The target was a bacteriocin immunity protein from Enterococcaceae.

Target sequence: MLDQRERSAQKIIHDLFNDLEKSKDSSFKDIQDVLMKVYQKLDDPKIEQAPLVNRLVNYISFTAITKKLKFSSMQNEWIMELSTIGRKAGLNGVYRSDYGDKNQF

Starting minibinder sequence: SEERRRRRLELYKRFQELAQRAQLILQKPEDDDIDELIEELEALYRELKEEEKLAEGEEKEELKQMIDRTEIIIKVLKRAREERKAQQ

Predicted structure:
């Protein structure tokens, strides 16, 4: 029984995007745009997953701080799961810290 | 040098960890570690400023950006702390 796609970054991103979409709250629009871009990039097997996910989490956190966005308990759990995946990049994943800039994606 | 690059990246990693903690603490009206988090960010701010003095070129611009981001988070946390006191 291989049931472990629930821990893949793409699955988590998909769930987070859809849950934010249900709110119909336009204040999450920028985060949803970035989630979609990263979701699509993760289809490319040449892209290193952990550094990209690390940058995604950094963007989400800084954007939430500056725009005073609040996530549900479940949404925060998903963001923490993404953070765990992104930490696998170690120091190599932090060398380009473009927090708050959608265009890095 | 490699030592200085590693030092910068360790500071950026600290920023990532503290920013994620700030994001969570701002969502909960709790009476816990907001003062400690502010102190940790202020220490990081000072360390980034010291590294900025030693840096040149693109490295210096990176550090300036991280300093600005750290200051923003500190200001947001301090304002949230004041708002919490006013509601009590």
């Amino acid at each position: 029984m291989l049931d472990q796609r629930e821990r893949s970054a793409q699955k988590i991103i998909h769930d987070l995007f859809n849950d934010l979409e249900k709110s119909k709250d336009s204040s999450f629009k920028d985060i949803q745009d970035v989630l979609m871009k990263v979701y699509q990039k993760l289809d490319d097997p040449k892209i290193e997953q952990a550094p990209l996910v690390n940058r995604l989490v950094n963007y989400i956190s800084f954007t939430a701080i500056t725009k005073k966005l609040k996530f549900s308990s479940m949404q925060n759990e998903w963001i923490m799961e993404l953070s765990t995946i992104g930490r696998k990049a170690g120091l190599n994943g932090v060398y380009r810290s473009d927090y708050g800039d959608k265009n890095q994606f | 040098s490699e030592e200085r690059r590693r030092r910068r990246l360790e500071l950026y990693k600290r920023f990532q960890e503290l920013a994620q903690r700030a994001q969570l603490i701002l969502q909960k009206p709790e009476d816990d570690d907001i003062d400690e988090l502010i102190e940790e960010l202020e220490a990081l701010y000072r360390e980034l400023k010291e590294e900025e003095k030693l840096a040149e070129g693109e490295e210096k611009e990176e550090l300036k950006q991280m300093i600005d981001r750290t200051e923003i988070i500190i200001k947001v946390l301090k304002r949230a702390r004041e708002e919490r006191k006013a509601q009590q």

All structures and binding outcomes were computed from models of the complex rather than measured.

## Round 1: position 69

Replacing R with F at binder position 69, in helix 3, was strongly disfavored by the calculation. The arginine had lain against target F62, D98 and Y99 and hydrogen-bonded to the backbone of S97. Phenylalanine kept only the aromatic neighbors, and binder E10 lost target L91. A rigid, uncharged ring may have been a poor match beside the target's acidic D98. The starting design remained the running best.

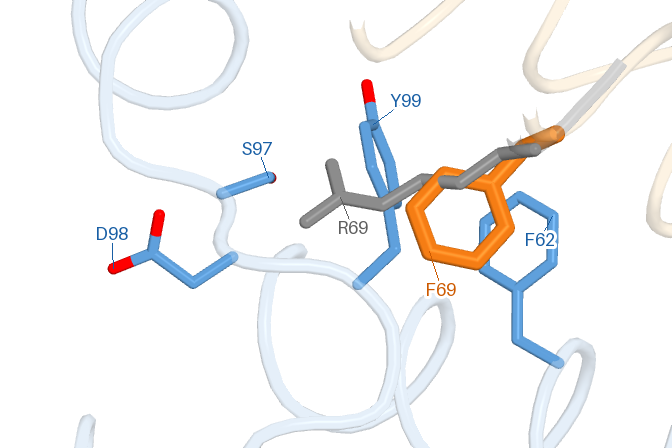
R to F at position 69, with the old side chain in gray, the new one in orange, and target F62, S97, D98 and Y99 in blue. The close-ups each come from a single predicted structure, whose polar contacts are dashed; the text follows the consensus of the predictions, so the two can differ.

## Round 2: positions 12, 16 and 69

With Y to A at position 12, Q to S at position 16 and R to K at position 69, the binder was predicted to bind better. In helix 1, A12 gave up the tyrosine's faint contacts with target V94 and Y99, while S16 hydrogen-bonded to target N58 instead of Y99. K69 retained only target F62, and binder Q20 lost target V57.

These mostly reduced contacts did not explain the gain, and no replacement could be credited alone. Lysine also lacked the bond to target S97, suggesting that charge or flexibility had mattered more than that bond in round 1. All three replacements were carried forward.

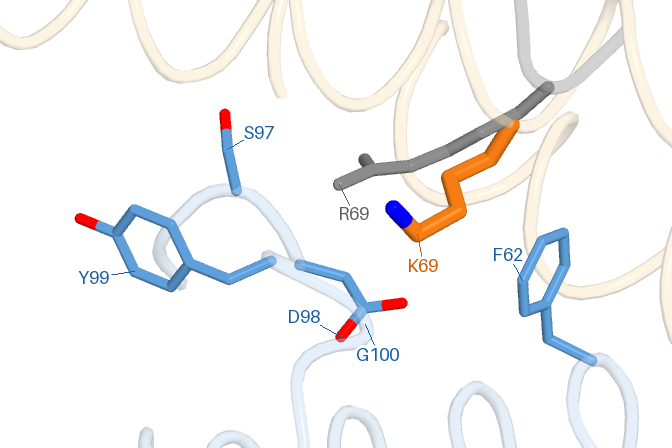
R to K at position 69, with target F62, S97, D98, Y99 and G100.

## Round 3: position 73

I to K at position 73 gave a design predicted to bind far more weakly, and it was dropped. The helix 3 isoleucine had rested against target F62 and I65. The variant could not be placed reliably on the target, so its contacts were unknown. Forcing a charge against this hydrophobic patch was a plausible cause.

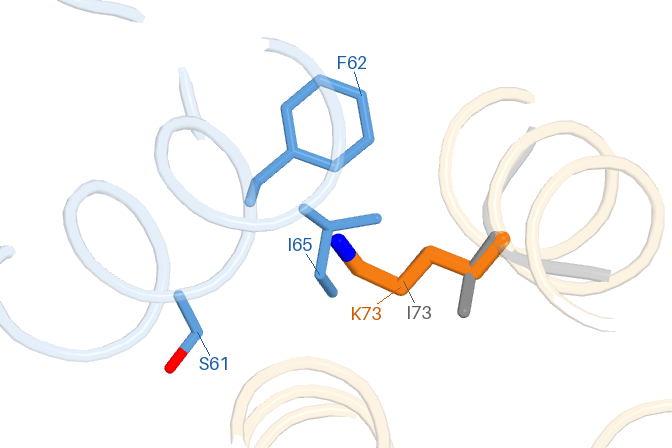
I to K at position 73, with the variant laid onto the earlier design's pose beside target S61, F62 and I65.

## Round 4: positions 9, 13 and 73

The combination of L to E at position 9, K to Y at position 13 and I to V at position 73 was predicted to bind worse than the running best. Position 9 stayed marginal, Y13 settled against target G90 and L91, and V73 still met target F62 and I65. Binder Q20 regained target V57, while binder Q27 traded a hydrogen bond to target N76 for one to the L69 backbone. The smaller valine may have filled its patch less well, but the cause was not isolated. None was kept.

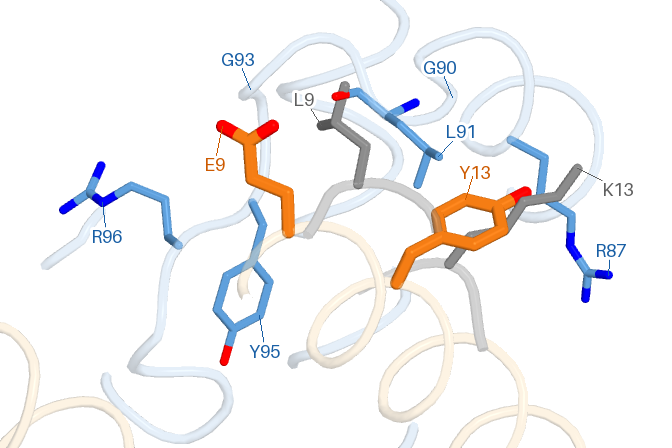
L to E at position 9 and K to Y at position 13, with target residues including G90, L91 and R96.

## Round 5: position 19

A to L at position 19, in helix 1, was favored by the calculation. Alanine had only grazed target S61 and I65, whereas leucine made firm contact with both and reached N58 and F62. Although binder I73 lost target I65, the larger nonpolar side chain probably filled unused space against the target helix. L19 became part of the running best.

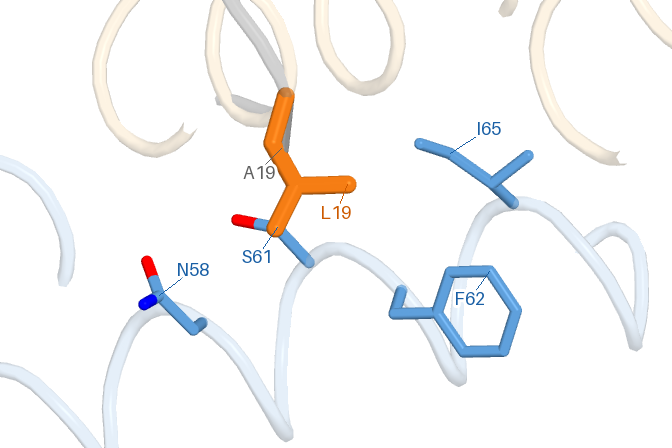
A to L at position 19, with target N58, S61, F62 and I65.

## Round 6: position 8

R to A at position 8 left predicted binding essentially unchanged. Neither side chain held a lasting contact with the target, consistent with this helix 1 position lying outside the interface. Binder L9 picked up target V94 without evident benefit, and R8 stayed.

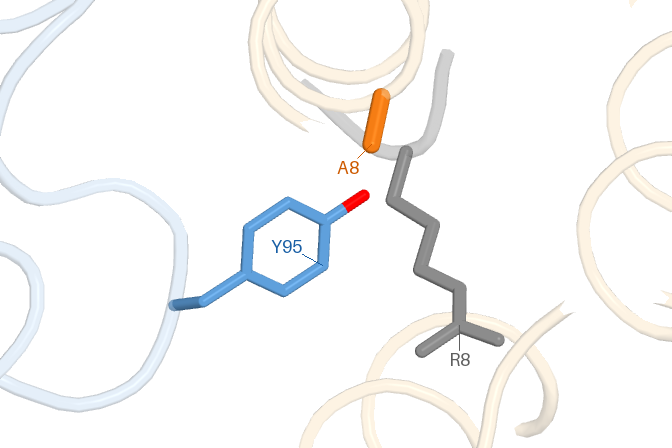
R to A at position 8, with target Y95.

## Round 7: position 62

E to Q at position 62, in helix 3, was neither favored nor disfavored by the calculation. Glutamate had leaned on target S97 and Y99, while glutamine only skimmed the target loop from Y95 to D98. Neither the negative charge nor the closer contact appeared important, and the replacement was not adopted.

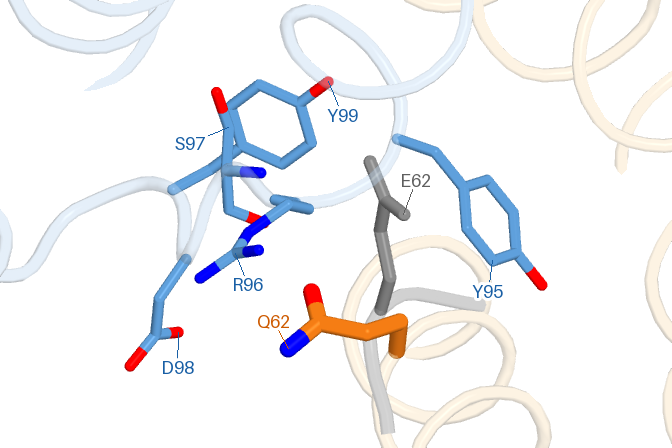
E to Q at position 62, with target Y95, R96, S97, D98 and Y99.

## Round 8: position 23

After Q to F at position 23, the design was predicted to bind more tightly. The helix 1 glutamine had hydrogen-bonded to target S61 and N76 and contacted I65 and F71. Phenylalanine gave up those bonds but stayed against S61, I65 and F71 and added target A64 and I79. Burying a nonpolar group in this largely hydrophobic pocket seemed to outweigh the lost bonds.

Elsewhere, binder K13 gained target L91 and V94, and binder Q20 hydrogen-bonded to target N54. Binder L19 and L24 lost target I65 and N76, respectively. F23 was carried forward.

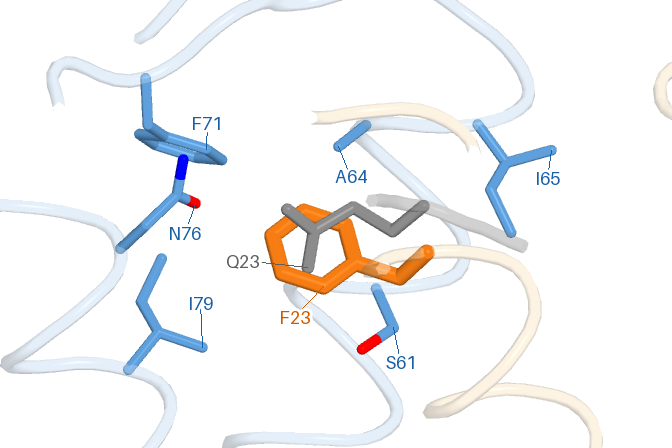
Q to F at position 23, with target S61, A64, I65, F71, N76 and I79.

## Round 9: positions 19, 26 and 62

Together, L to F at position 19, L to F at position 26 and E to A at position 62 were heavily disfavored by the calculation. F19 added target I65 and Y99 to the leucine's contacts. F26 kept target I65 but lost a backbone hydrogen bond to target K70, and A62 met target Y95. Binder Q20 left target N54 and V57 for M80, and binder K13 lost target V94. The bulky rings may have shifted helix 1, though no single replacement could be blamed. All were discarded.

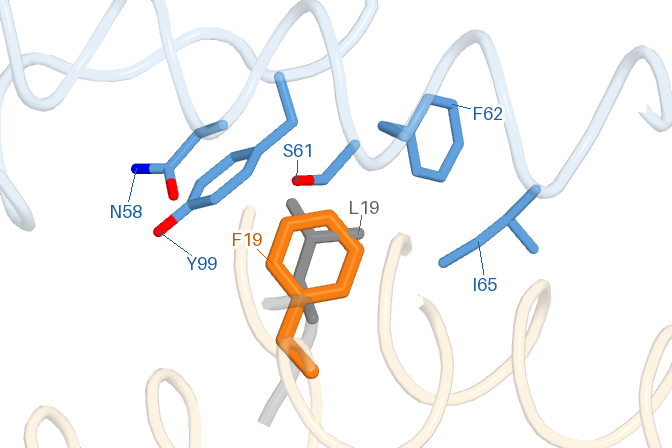
L to F at position 19, with target N58, S61, F62, I65 and Y99.

## Round 10: position 24

With L to G at position 24, the design was predicted to bind about as well as the running best. Removing this helix 1 side chain ended its contact with target M80, while binder L9 and E62 both engaged target Y95. The lost contact was apparently either minor or compensated. L24 was retained.

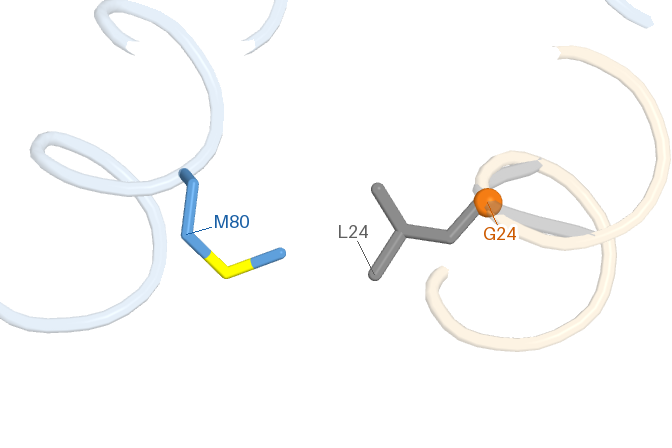
L to G at position 24, with target M80.

## Round 11: positions 12, 23 and 62

A to E at position 12, F to M at position 23 and E to N at position 62 made no clear difference to predicted binding. E12 hydrogen-bonded to target Y99, against which the alanine had by then come to rest, and N62 stayed peripheral. M23 kept the phenylalanine's neighbors except target A64. Methionine thus looked like a workable hydrophobic filler, although the accompanying replacements could have masked a cost. The running best was unchanged.

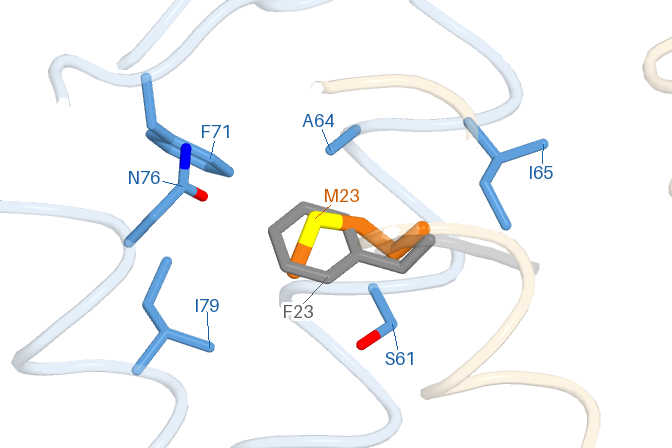
F to M at position 23, with target S61, A64, I65, F71, N76 and I79.

## Round 12: positions 5, 27 and 73

A variant carrying R to T at position 5, Q to W at position 27 and I to A at position 73 was predicted to bind more weakly and was set aside. Position 5 had no stable contact either way. In helix 1, Q27 had hydrogen-bonded to target N76 and the backbone of L69 and F71; tryptophan lost these bonds and lay against target N76 and M80. A73 no longer reached target F62, and binder K13, L19 and L26 also shed contacts. Losing the polar anchor, the hydrophobic contact or both could have accounted for the result.

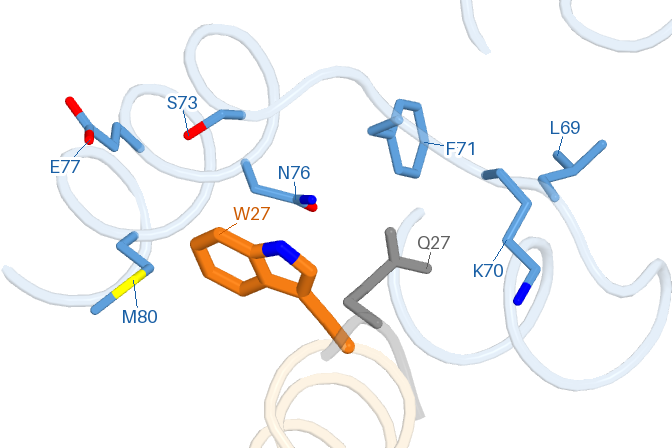
Q to W at position 27, with target residues including L69, K70, F71, N76 and M80.

## Round 13: position 6

For R to Y at position 6, the calculation showed no real preference. Tyrosine turned a glancing contact with target L91 into a firmer one. Binder L9 gained target N92 and Y95, and binder E62 hydrogen-bonded to that same tyrosine. Extra contact near the start of helix 1 seemed to count for little, and Y6 was not kept.

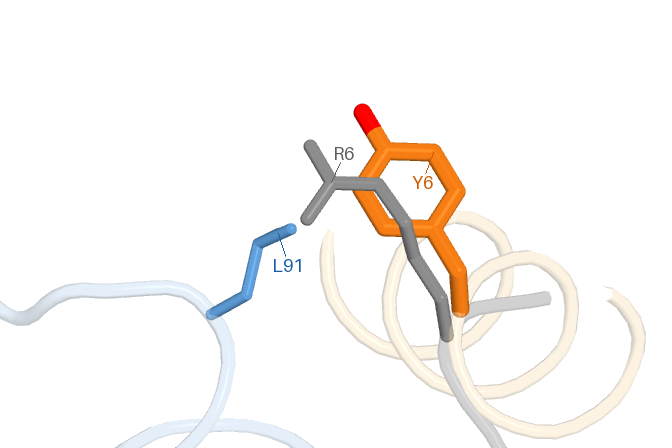
R to Y at position 6, with target L91.

## Round 14: position 76

V to Y at position 76, in helix 3, was predicted to bind neither better nor worse. Tyrosine preserved the contact with target I65, extended to T66 and K68, and hydrogen-bonded to the T66 backbone. The contacts did not explain why this brought no gain. The running best kept its valine.

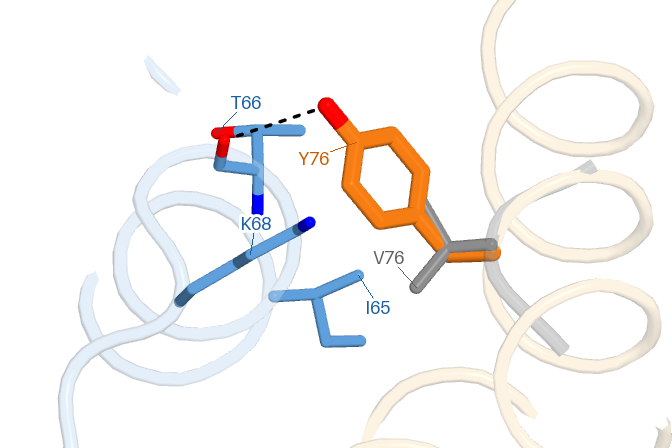
V to Y at position 76, with target I65, T66 and K68.

## Round 15: positions 5, 15 and 79

Combining R to V at position 5, F to V at position 15 and R to Q at position 79 left computed binding about level. V5 stayed off the interface, V15 still reached target Y99, and binder L19 joined it there. In helix 3, Q79 removed a positive charge from beside target K68. Any relief of repulsion was presumably small or offset by the other replacements. None was carried forward.

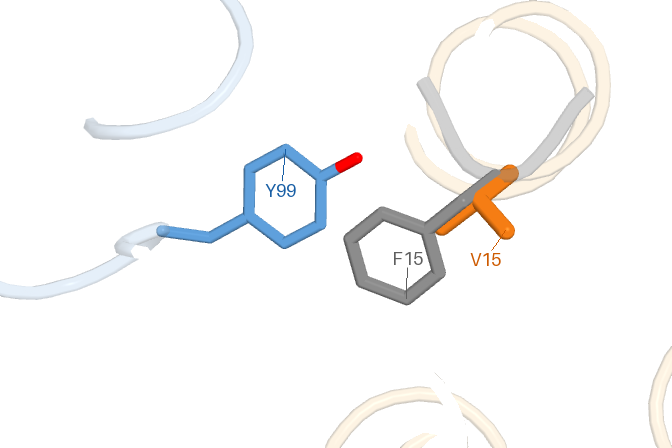
F to V at position 15, with target Y99.

## Round 16: position 15

On its own, F to Y at position 15 was roughly neutral in the calculation. Phenylalanine had sat against target Y99, whereas tyrosine only brushed F62, D98 and Y99. Binder Q65 gained target Y99 and binder L9 gained target Y95, perhaps making up the difference. This helix 1 position appeared tolerant, and F15 stayed.

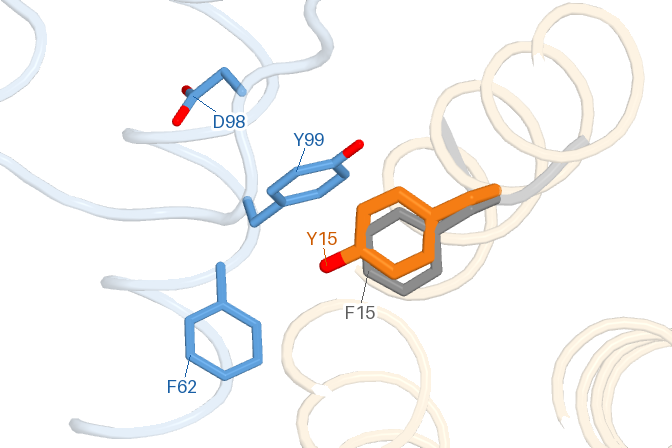
F to Y at position 15, with target F62, D98 and Y99.

## Round 17: position 26

L to H at position 26, in helix 1, hardly altered predicted binding. Leucine had contacted target I65, with its own backbone hydrogen-bonded to target K70. Histidine lay among target A64, I65, K68 and K70 and bonded to the backbone of A64 and L69. These bonds may only have repaid the cost of stripping water from a polar ring. L26 was retained.

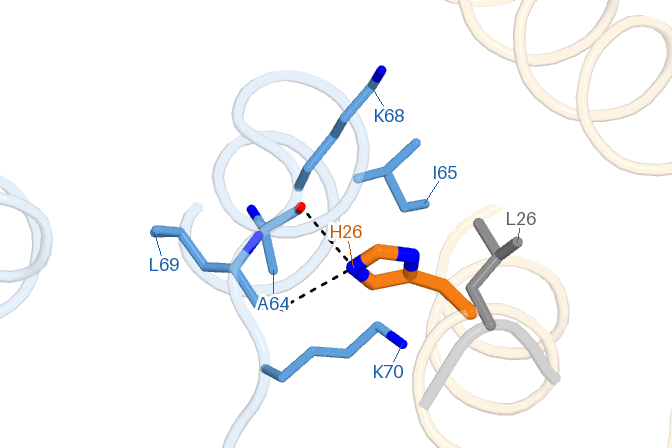
L to H at position 26, with target A64, I65, K68, L69 and K70.

## Round 18: positions 9, 62 and 79

With L to H at position 9, E to Y at position 62 and R to Y at position 79, the design was predicted to bind much like the running best. Where leucine had made only light contact, H9 nestled against target L91, N92 and Y95 and hydrogen-bonded to N92. Y62 rested on target R96, which also formed a salt bridge with binder E58, and Y79 removed the like charge near target K68. Added contacts around the target's 91–96 stretch again brought no net computed gain, and the replacements were not adopted.

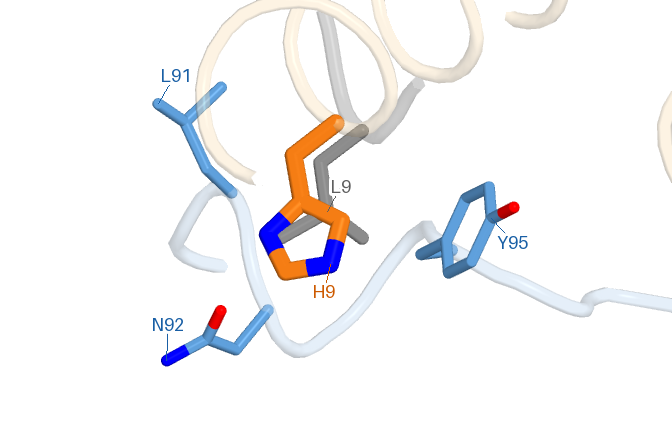
L to H at position 9, with target L91, N92 and Y95.

## The overall best

The round 8 design was the overall best and was predicted to bind far better than the start, with a confidently modelled interface. It carried Y to A at position 12, Q to S at position 16, A to L at position 19, Q to F at position 23 and R to K at position 69.

Final sequence: SEERRRRRLELAKRFSELLQRAFLILQKPEDDDIDELIEELEALYRELKEEEKLAEGEEKEELKQMIDKTEIIIKVLKRAREERKAQQ

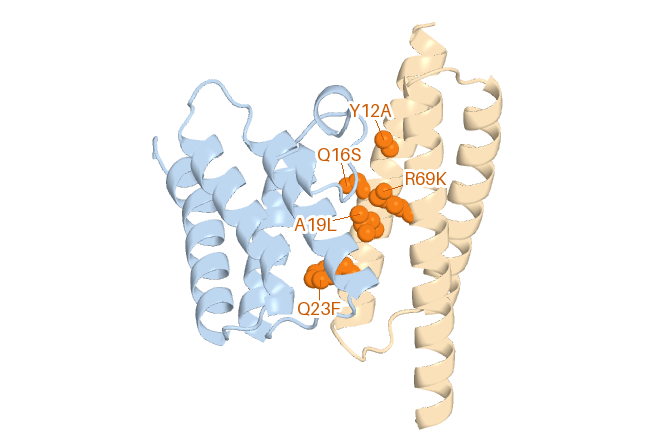
The whole final complex, with the target in pale blue, the binder in pale orange and the side chains that differ from the start as orange spheres.

## What the predictions favored

The predictions favored nonpolar coverage of the target surface around F62, I65, F71 and I79. Binder L19 and F23 were the individually supported gains, with methionine a possible alternative at position 23. Binder L26, I72, I73 and V76 completed this hydrophobic face.

Polar side chains flanked it in the favored model. Binder S16 and Q20 hydrogen-bonded to target N54 and N58, with Q20 also reaching target S83, while binder Q27 held target N76 and the backbone of L69 and F71. A flexible, positively charged side chain seemed to suit binder position 69, beside target F62 and Y99.

The clearest things to avoid were phenylalanine at position 69 and lysine at position 73. Smaller residues at 73, tryptophan at 27 and paired phenylalanines at 19 and 26 were also suspect, though tried only in combinations. Reaching further toward the target's 91–96 stretch, adding hydrogen bonds from binder positions 26 or 76, and removing the charge at 79 brought no evident predicted benefit. Overall, the calculations favored well-sized hydrophobic side chains at the center over extra contacts at the rim.